Antibody Fv variants against FeoA

The Fv covers a largely hydrophobic stretch of beta strands, along with neighbouring loops and part of a helix, on the ferrous iron uptake system component FeoA from Cyclobacteriaceae. All structures and changes in binding described here are computed, and none has been checked by measurement.

Target sequence: MTADQLKISHSAIIEDLIDSPLKVNLMELGFLPGKKITLQFKAPSNGPLAFLIENTLLALRKQEAALLQVKIIS

Starting design: VH: QITLKESGPTLVKPTQTLTLTCTFSGFSLSITEIFPSWIRQPPGKALEWLASIVANDGKLNNPSLKSRLTVTKDTSKNQVVLTMTNMDPVDTATYYCARLSFIYFPQPTIDIWGQGTLVTVSS VL: DIQMTQSPSSLSTSVGDRVTITCRASQDIRNRLAWYQQKPGKAPKLLIYAASSLQSGVASRFSGSGSGTDFTFTISSLQPEDVATYFCQQDKQTPLTFGQGTKLEIK

This is the structural model for those sequences.
């Protein structure tokens, strides 16, 4: 599944990033394979999603979060 | 108009527990893009972030103070409570509650602060 | 932890002068930096977020620039009401950390 499909306060491990022009930017922001992410909020109407990743709070647009392949852990 | 107001004791003895309450007006704490936060400023020193309350009452704490801090949120009273154990004279500071907001996409920003309350820790 | 180092600690200059304050992060924080104004006995006021974005209702003489580790805050033409302490703050990672502040005075 992809990170845009997470539920609020649920966590997942990033398994891979889908190839795209944004892949390097997402990796530079810290979205790397093996990292745990937790969804903090999801704005309505396909709005932005905010994640906690390690010690960083960061929002992604839905299409950006959909580039993160994840495995749910809670 | 959104305001945050800190309330609680202004004088605490060493070893005692400090409890401060922040009351939000003009804004509901049930809104999920907002993370209530506590920050302090010792006299003549830099501000120090203490804690933020995140989704489903999750907490981010300053690791240097983690064992001493408890933060809770009561959405029905629109209040946030800070509890800090084993107070010491070095904890003398102005304590602020603040609003950490994702309205400033994509990064969270502290956009509104309370007026602050000076807490003195002294024998 | 990310250390924020501000320079100068204090600054005295004349009305109408250009004021420059710098902030250095101990590690790359990209654009995750805000600038605040604090007058004595008052709450801090947000001026600049995301290194260079002006907060709504803030005068256009205030600006910010920089990315990575080196950041600059500028007042293009100092006004009497700008006497305050200014500080930077990073939100790249927890713990959130602040510069020690720059006290700005008028000669």
């Amino acid at each position: 599944m992809t990170a845009d499909q997470l539920k609020i306060s649920h966590s997942a491990i990033i398994e891979d990033l889908i190839d795209s022009p944004l892949k390097v930017n997402l990796m530079e922001l810290g979205f790397l394979p093996g990292k745990k992410i937790t969804l903090q909020f999801k704005a309505p109407s396909n709005g932005p999603l905010a994640f906690l990743i390690e010690n960083t709070l960061l929002a992604l647009r839905k299409q950006e979060a959909a580039l993160l392949q994840v495995k749910i852990i809670s | 108009q959104i305001t945050l107001k800190e309330s609680g004791p202004t004088l605490v003895k060493p070893t005692q527990t400090l409890t401060l309450t922040c009351t939000f007006s003009g804004f509901s704490l049930s809104i999920t893009e907002i993370f209530p936060s506590w920050i302090r400023q010792p006299p003549g020193k830099a501000l120090e972030w203490l804690a933020s309350i995140v989704a489903n009452d999750g907490k981010l704490n300053n690791p240097s103070l983690k064992s001493r801090l408890t933060v809770t949120k009561d959405t029905s009273k629109n209040q946030v409570v800070l509890t800090m154990t084993n107070m010491d004279p070095v904890d003398t500071a102005t304590y602020y509650c603040a609003r950490l907001s994702f309205i400033y996409f994509p990064q969270p920003t502290i956009d509104i602060w309370g007026q602050g309350t000076l807490v003195t820790v002294s024998s | 932890d990310i250390q924020m180092t501000q320079s100068p600690s204090s600054l005295s200059t004349s009305v109408g002068d250009r004021v420059t304050i710098t902030c250095r992060a101990s590690q790359d924080i990209r654009n995750r930096l805000a600038w605040y104004q604090q007058k004595p006995g008052k709450a801090p006021k947000l001026l600049i977020y995301a290194a260079s974005s002006l907060q709504s209702g803030v005068a256009s003489r205030f600006s910010g620039s920089g990315s990575g580790t080196d950041f600059t805050f500028t007042i293009s033409s100092l006004q009497p009401e700008d006497v305050a302490t200014y500080f930077c703050q990073q939100d790249k990672q927890t713990p959130l950390t602040f510069g020690q502040g720059t006290k700005l005075e008028i000669k």

Numbering is sequential along each chain. Binder residues are marked VH or VL, and each variant is compared with the reference, the best design up to that point.

If the binder is given Q to W at VH position 107, it is predicted to bind about as well as before. The glutamine, in CDR-H3, has no lasting contact, whereas tryptophan lies against target L29, T56 and L58. VL R32, however, loses its hydrogen bond to the backbone of target L57, so gains and losses may cancel. The starting design remains the reference.

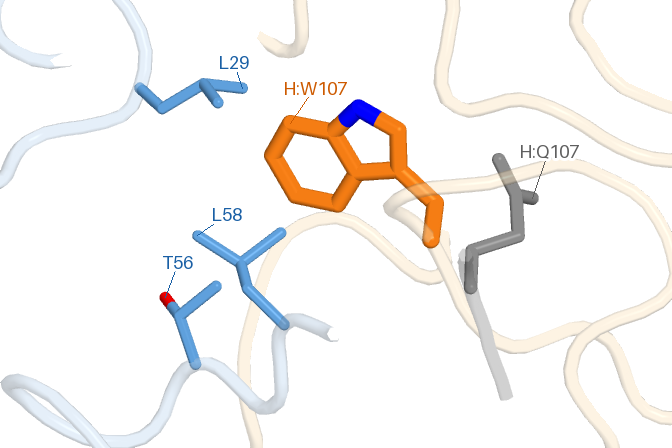
Q to W at VH position 107 beside target L29, T56 and L58, with the old side chain gray, the new one orange and target residues blue. These views use one predicted model apiece and draw its polar contacts as dashes; only those that persist from model to model count as bonds in the text.

Under F to V at VH position 102 and Q to Y at VL position 93, the interface is predicted to become far weaker. In the reference, VH F102 in CDR-H3 covers target F41, A50, L57, L58 and A59, and VL Q93 in CDR-L3 rests on target N55. The variant cannot be placed reliably on the target. Losing a ring from that hydrophobic patch is a plausible cause, but the two mutations cannot be separated, and neither is kept.

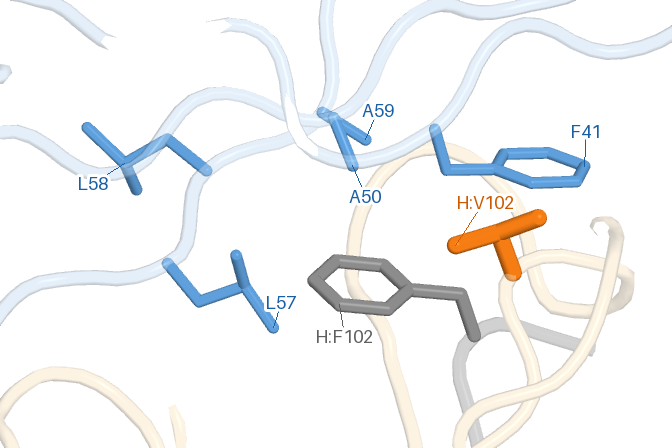
F to V at VH position 102, with target F41, A50, L57, L58 and A59.

The variant with T to L at VL position 94 is expected to leave the binder better able to bind. This CDR-L3 residue keeps its backbone hydrogen bond with target N55, while trading the threonine's side-chain hydrogen bond for packing against target N55 and L57. The added nonpolar contact may explain the gain, although CDR-H2 contacts also shift. This variant becomes the reference.

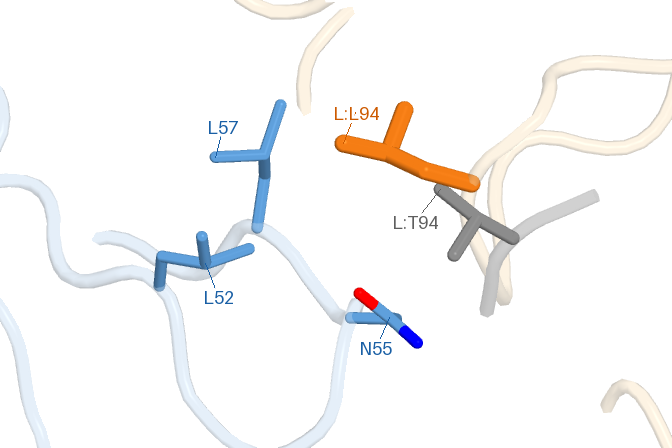
T to L at VL position 94, with target L52, N55 and L57.

With F to L at VH position 35 and Q to W at VH position 107, the complex is predicted to form more readily. Leucine in CDR-H1 touches target F41, as the phenylalanine does. Tryptophan again reaches target L29, T56 and L58, and VH P106 gains contact with target L58. Tryptophan alone is neutral in the starting design and the leucine is never tried alone, so neither can take the credit. Both are carried forward.

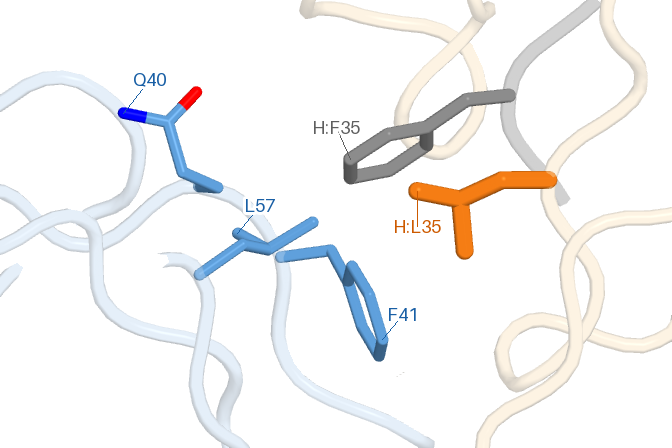
F to L at VH position 35, with target Q40, F41 and L57.

The mutation F to T at VH position 105 severely compromises predicted affinity. The CDR-H3 phenylalanine spans target P48, A59, L60 and R61, while threonine holds no stable contact, probably being too short and polar for this surface. Its neighbours VH P106 and VH W107 also lose target L58. The reference is unchanged.

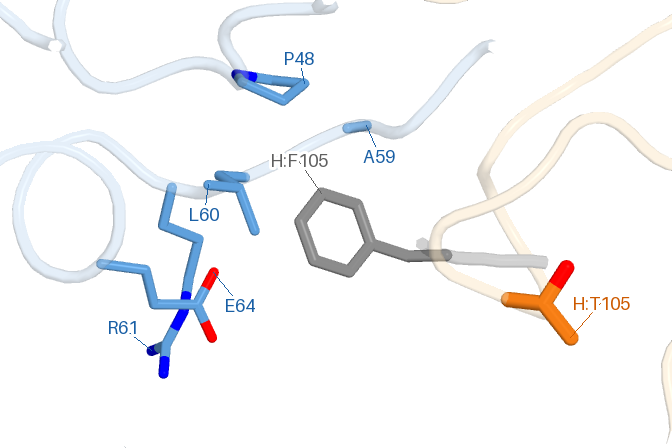
F to T at VH position 105, with target P48, A59, L60 and R61.

If the binder is given V to L at VH position 54 and L to R at VL position 94, it is expected to bind far worse. The CDR-H2 leucine adds target F41 to an existing contact with target Q40. In the current reference, VL L94 has only its backbone bond to target N55 as a persistent contact; arginine keeps this and reaches target L52. A charge beside that hydrophobic residue may be costly, but either mutation could be responsible, and both are dropped.

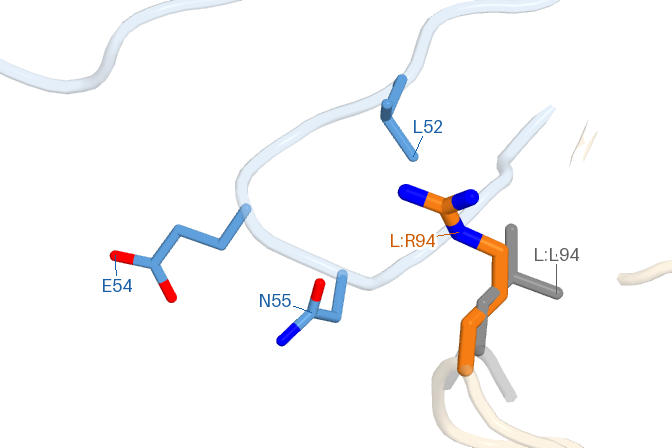
L to R at VL position 94, with target L52, E54 and N55.

Under F to W at VH position 102, the modelled interface becomes much weaker. Tryptophan still meets target F41, A50 and A59 but gives up target L57 and L58. The larger ring apparently cannot settle across the strands as phenylalanine does, and the reference stands.

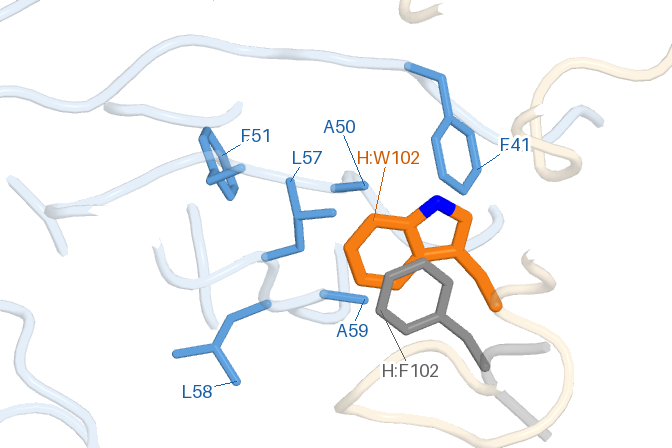
F to W at VH position 102, with target F41, A50, L57, L58 and A59.

The variant with L to N at VL position 94 is predicted to leave the binder much less able to bind. Asparagine touches target N55 and T56, but a side-chain hydrogen bond to the backbone of target N55 replaces the bond between the two backbones. VH L60, F102 and P106 each lose some strand contact, suggesting a shift across the interface. Leucine stays.

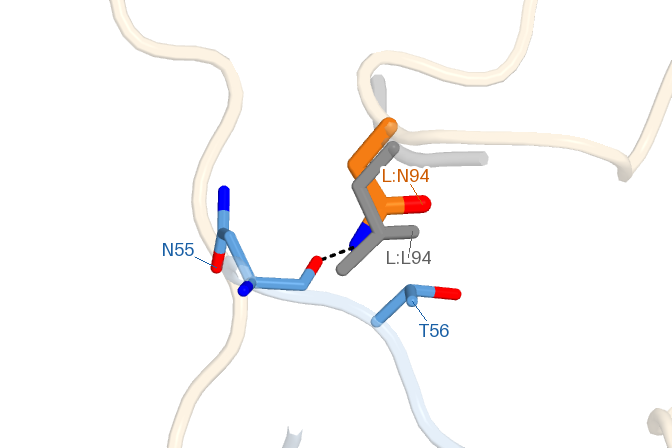
L to N at VL position 94, with target N55 and T56 and the old binder laid onto the new pose.

With L to W at VH position 35, the complex is expected to form far less readily. Tryptophan keeps the contact with target F41 and adds target Q40, so the contacts do not explain the loss. Crowding by the bulky ring is one possibility. The mutation is not kept.

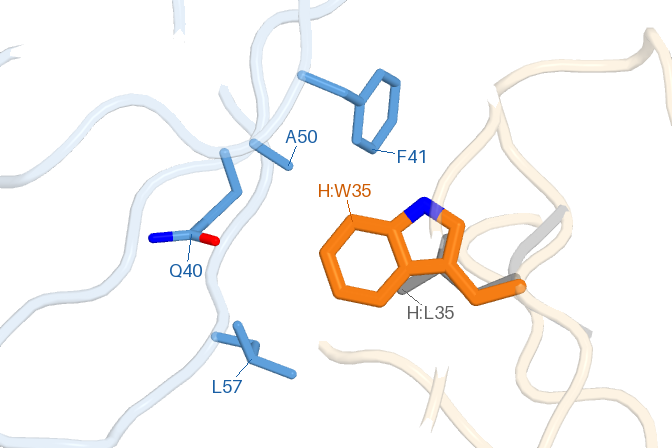
L to W at VH position 35, with target Q40, F41, A50 and L57.

The mutation P to W at VH position 106 sharply lowers computed affinity. The backbone hydrogen bond with target A59 survives, but the side chain trades target L58 for L29 in the helix. VH F105 loses target A59, and VH L60 loses target L57. Proline's compact, rigid ring may hold CDR-H3 in a shape that suits the strand, and it is retained.

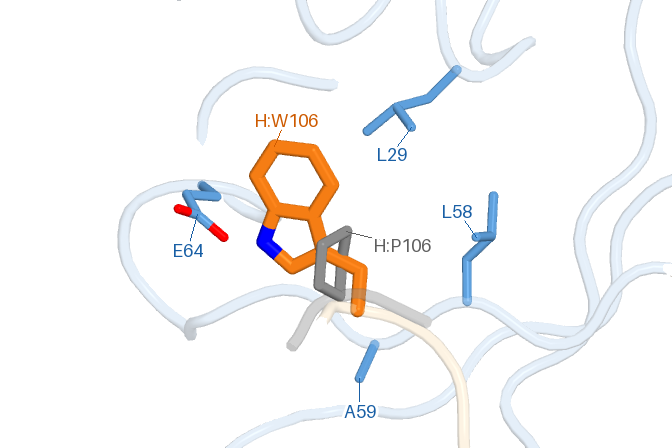
P to W at VH position 106, with target L29, L58 and A59.

If the binder is given F to L at VH position 105, it is predicted to bind better. Leucine holds target A59 and R61 while letting go of target P48 and L60. Elsewhere, VH E33 gains target A43 and VH P108 eases away from target L57. The contacts alone do not account for the gain, but leucine may fit more easily than the ring while offering nonpolar reach that threonine lacks. This variant becomes the reference.

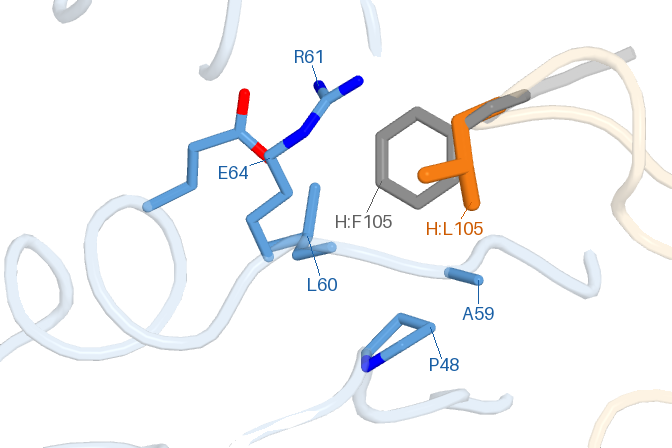
F to L at VH position 105, with target P48, A59, L60 and R61.

Under L to Y at VL position 94, the interface is expected to become far weaker. Tyrosine keeps the backbone bond with target N55 and adds no contact of its own. CDR-H2 gains some contact, but VH F102 loses target A50 and L58, so the ring may disturb the seating of the Fv on the strands. The reference keeps leucine.

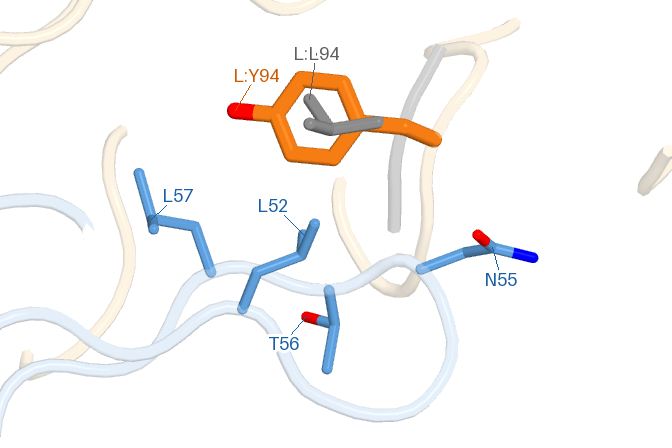
L to Y at VL position 94, with target L52, N55, T56 and L57.

The variant with P to L at VH position 108 is predicted to be far less able to bind. The CDR-H3 proline only grazes target L57, whereas leucine rests against it, so lost contact is not the explanation. Proline's restraint on the loop backbone may matter more than the extra packing. The mutation is dropped.

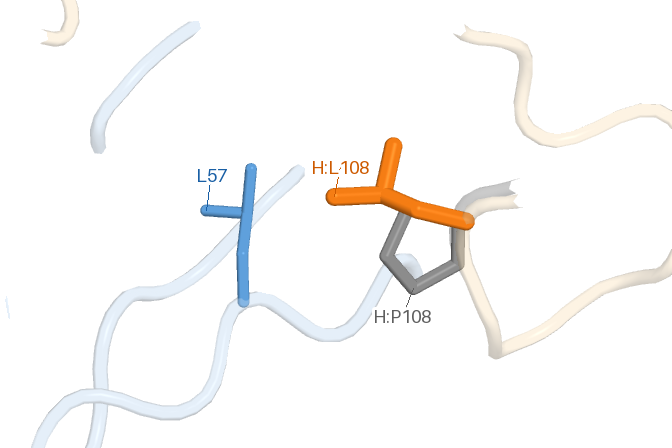
P to L at VH position 108, with target L57.

With L to M at VH position 105 and R to A at VL position 30, the modelled complex forms much less readily. Methionine fails to hold leucine's contacts with target A59 and R61, and alanine in CDR-L1 cannot make the arginine's hydrogen bond to the backbone of target E28. VH F102 also loses target A50 and L58. Either mutation, or both, could be responsible, and neither is carried forward.

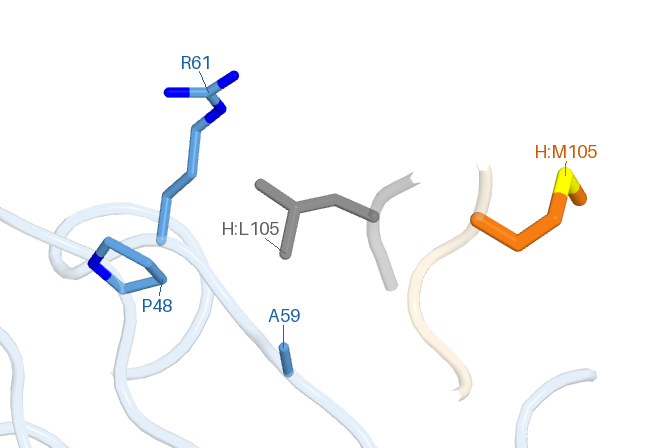
L to M at VH position 105, with target P48, A59 and R61.

The mutation L to H at VH position 35 greatly reduces predicted affinity. Histidine meets target F41 just as leucine does, and VH V54 gains that residue too, leaving the loss unexplained by contacts. A polar ring may be poorly suited to this hydrophobic spot. The reference is unchanged.

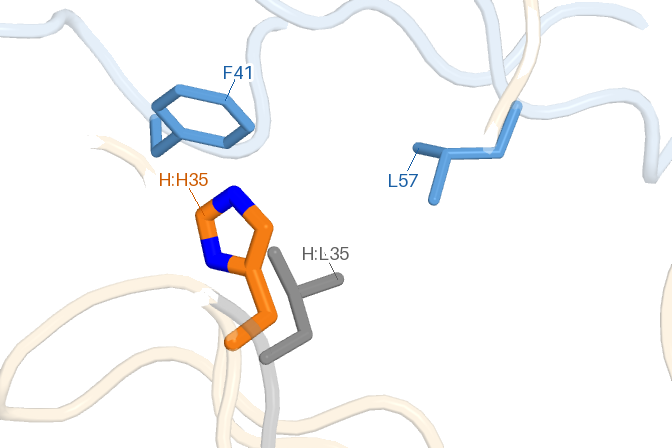
L to H at VH position 35, with target F41 and L57.

The best design overall carries T to L at VL position 94, F to L at VH position 35, F to L at VH position 105 and Q to W at VH position 107. It is predicted to bind far better than the starting design, and its interface is modelled with confidence.

Final design: VH: QITLKESGPTLVKPTQTLTLTCTFSGFSLSITEILPSWIRQPPGKALEWLASIVANDGKLNNPSLKSRLTVTKDTSKNQVVLTMTNMDPVDTATYYCARLSFIYLPWPTIDIWGQGTLVTVSS VL: DIQMTQSPSSLSTSVGDRVTITCRASQDIRNRLAWYQQKPGKAPKLLIYAASSLQSGVASRFSGSGSGTDFTFTISSLQPEDVATYFCQQDKQLPLTFGQGTKLEIK

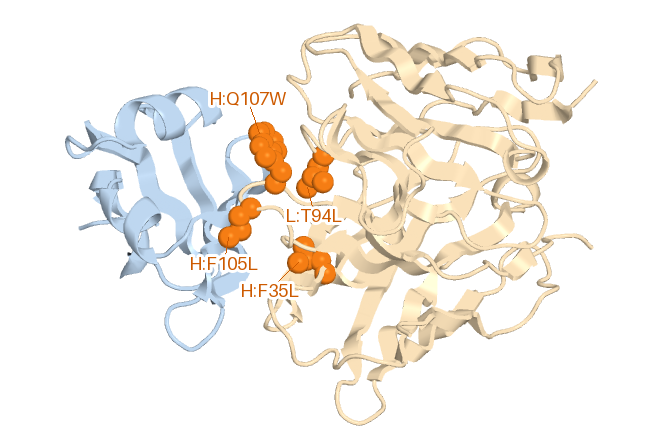
The whole final complex, with the target pale blue, the binder pale orange and the side chains that differ from the start as orange spheres.

The predictions favor a binder that covers the hydrophobic strands around target F41, A50 and L57 to A59 with closely fitted nonpolar side chains. CDR-H3 carries most of the interface, with phenylalanine at VH 102, leucine at VH 105 and prolines at VH 106 and 108. Tryptophan at VH 107, lying between target L29 and L58, is favored together with leucine at VH 35. Leucine is also preferred at VL 94. Backbone hydrogen bonds from VH 106 to target A59 and from VL 94 to target N55 appear worth preserving, as may be the bond from VL R30 to target E28.

The predictions argue against tryptophan at VH 35, 102 or 106, tyrosine at VL 94 and leucine at VH 108. They also disfavor the polar replacements histidine at VH 35, threonine at VH 105 and asparagine at VL 94. On this surface, the fit of a side chain appears to count for more than its bulk or how much of the target it touches.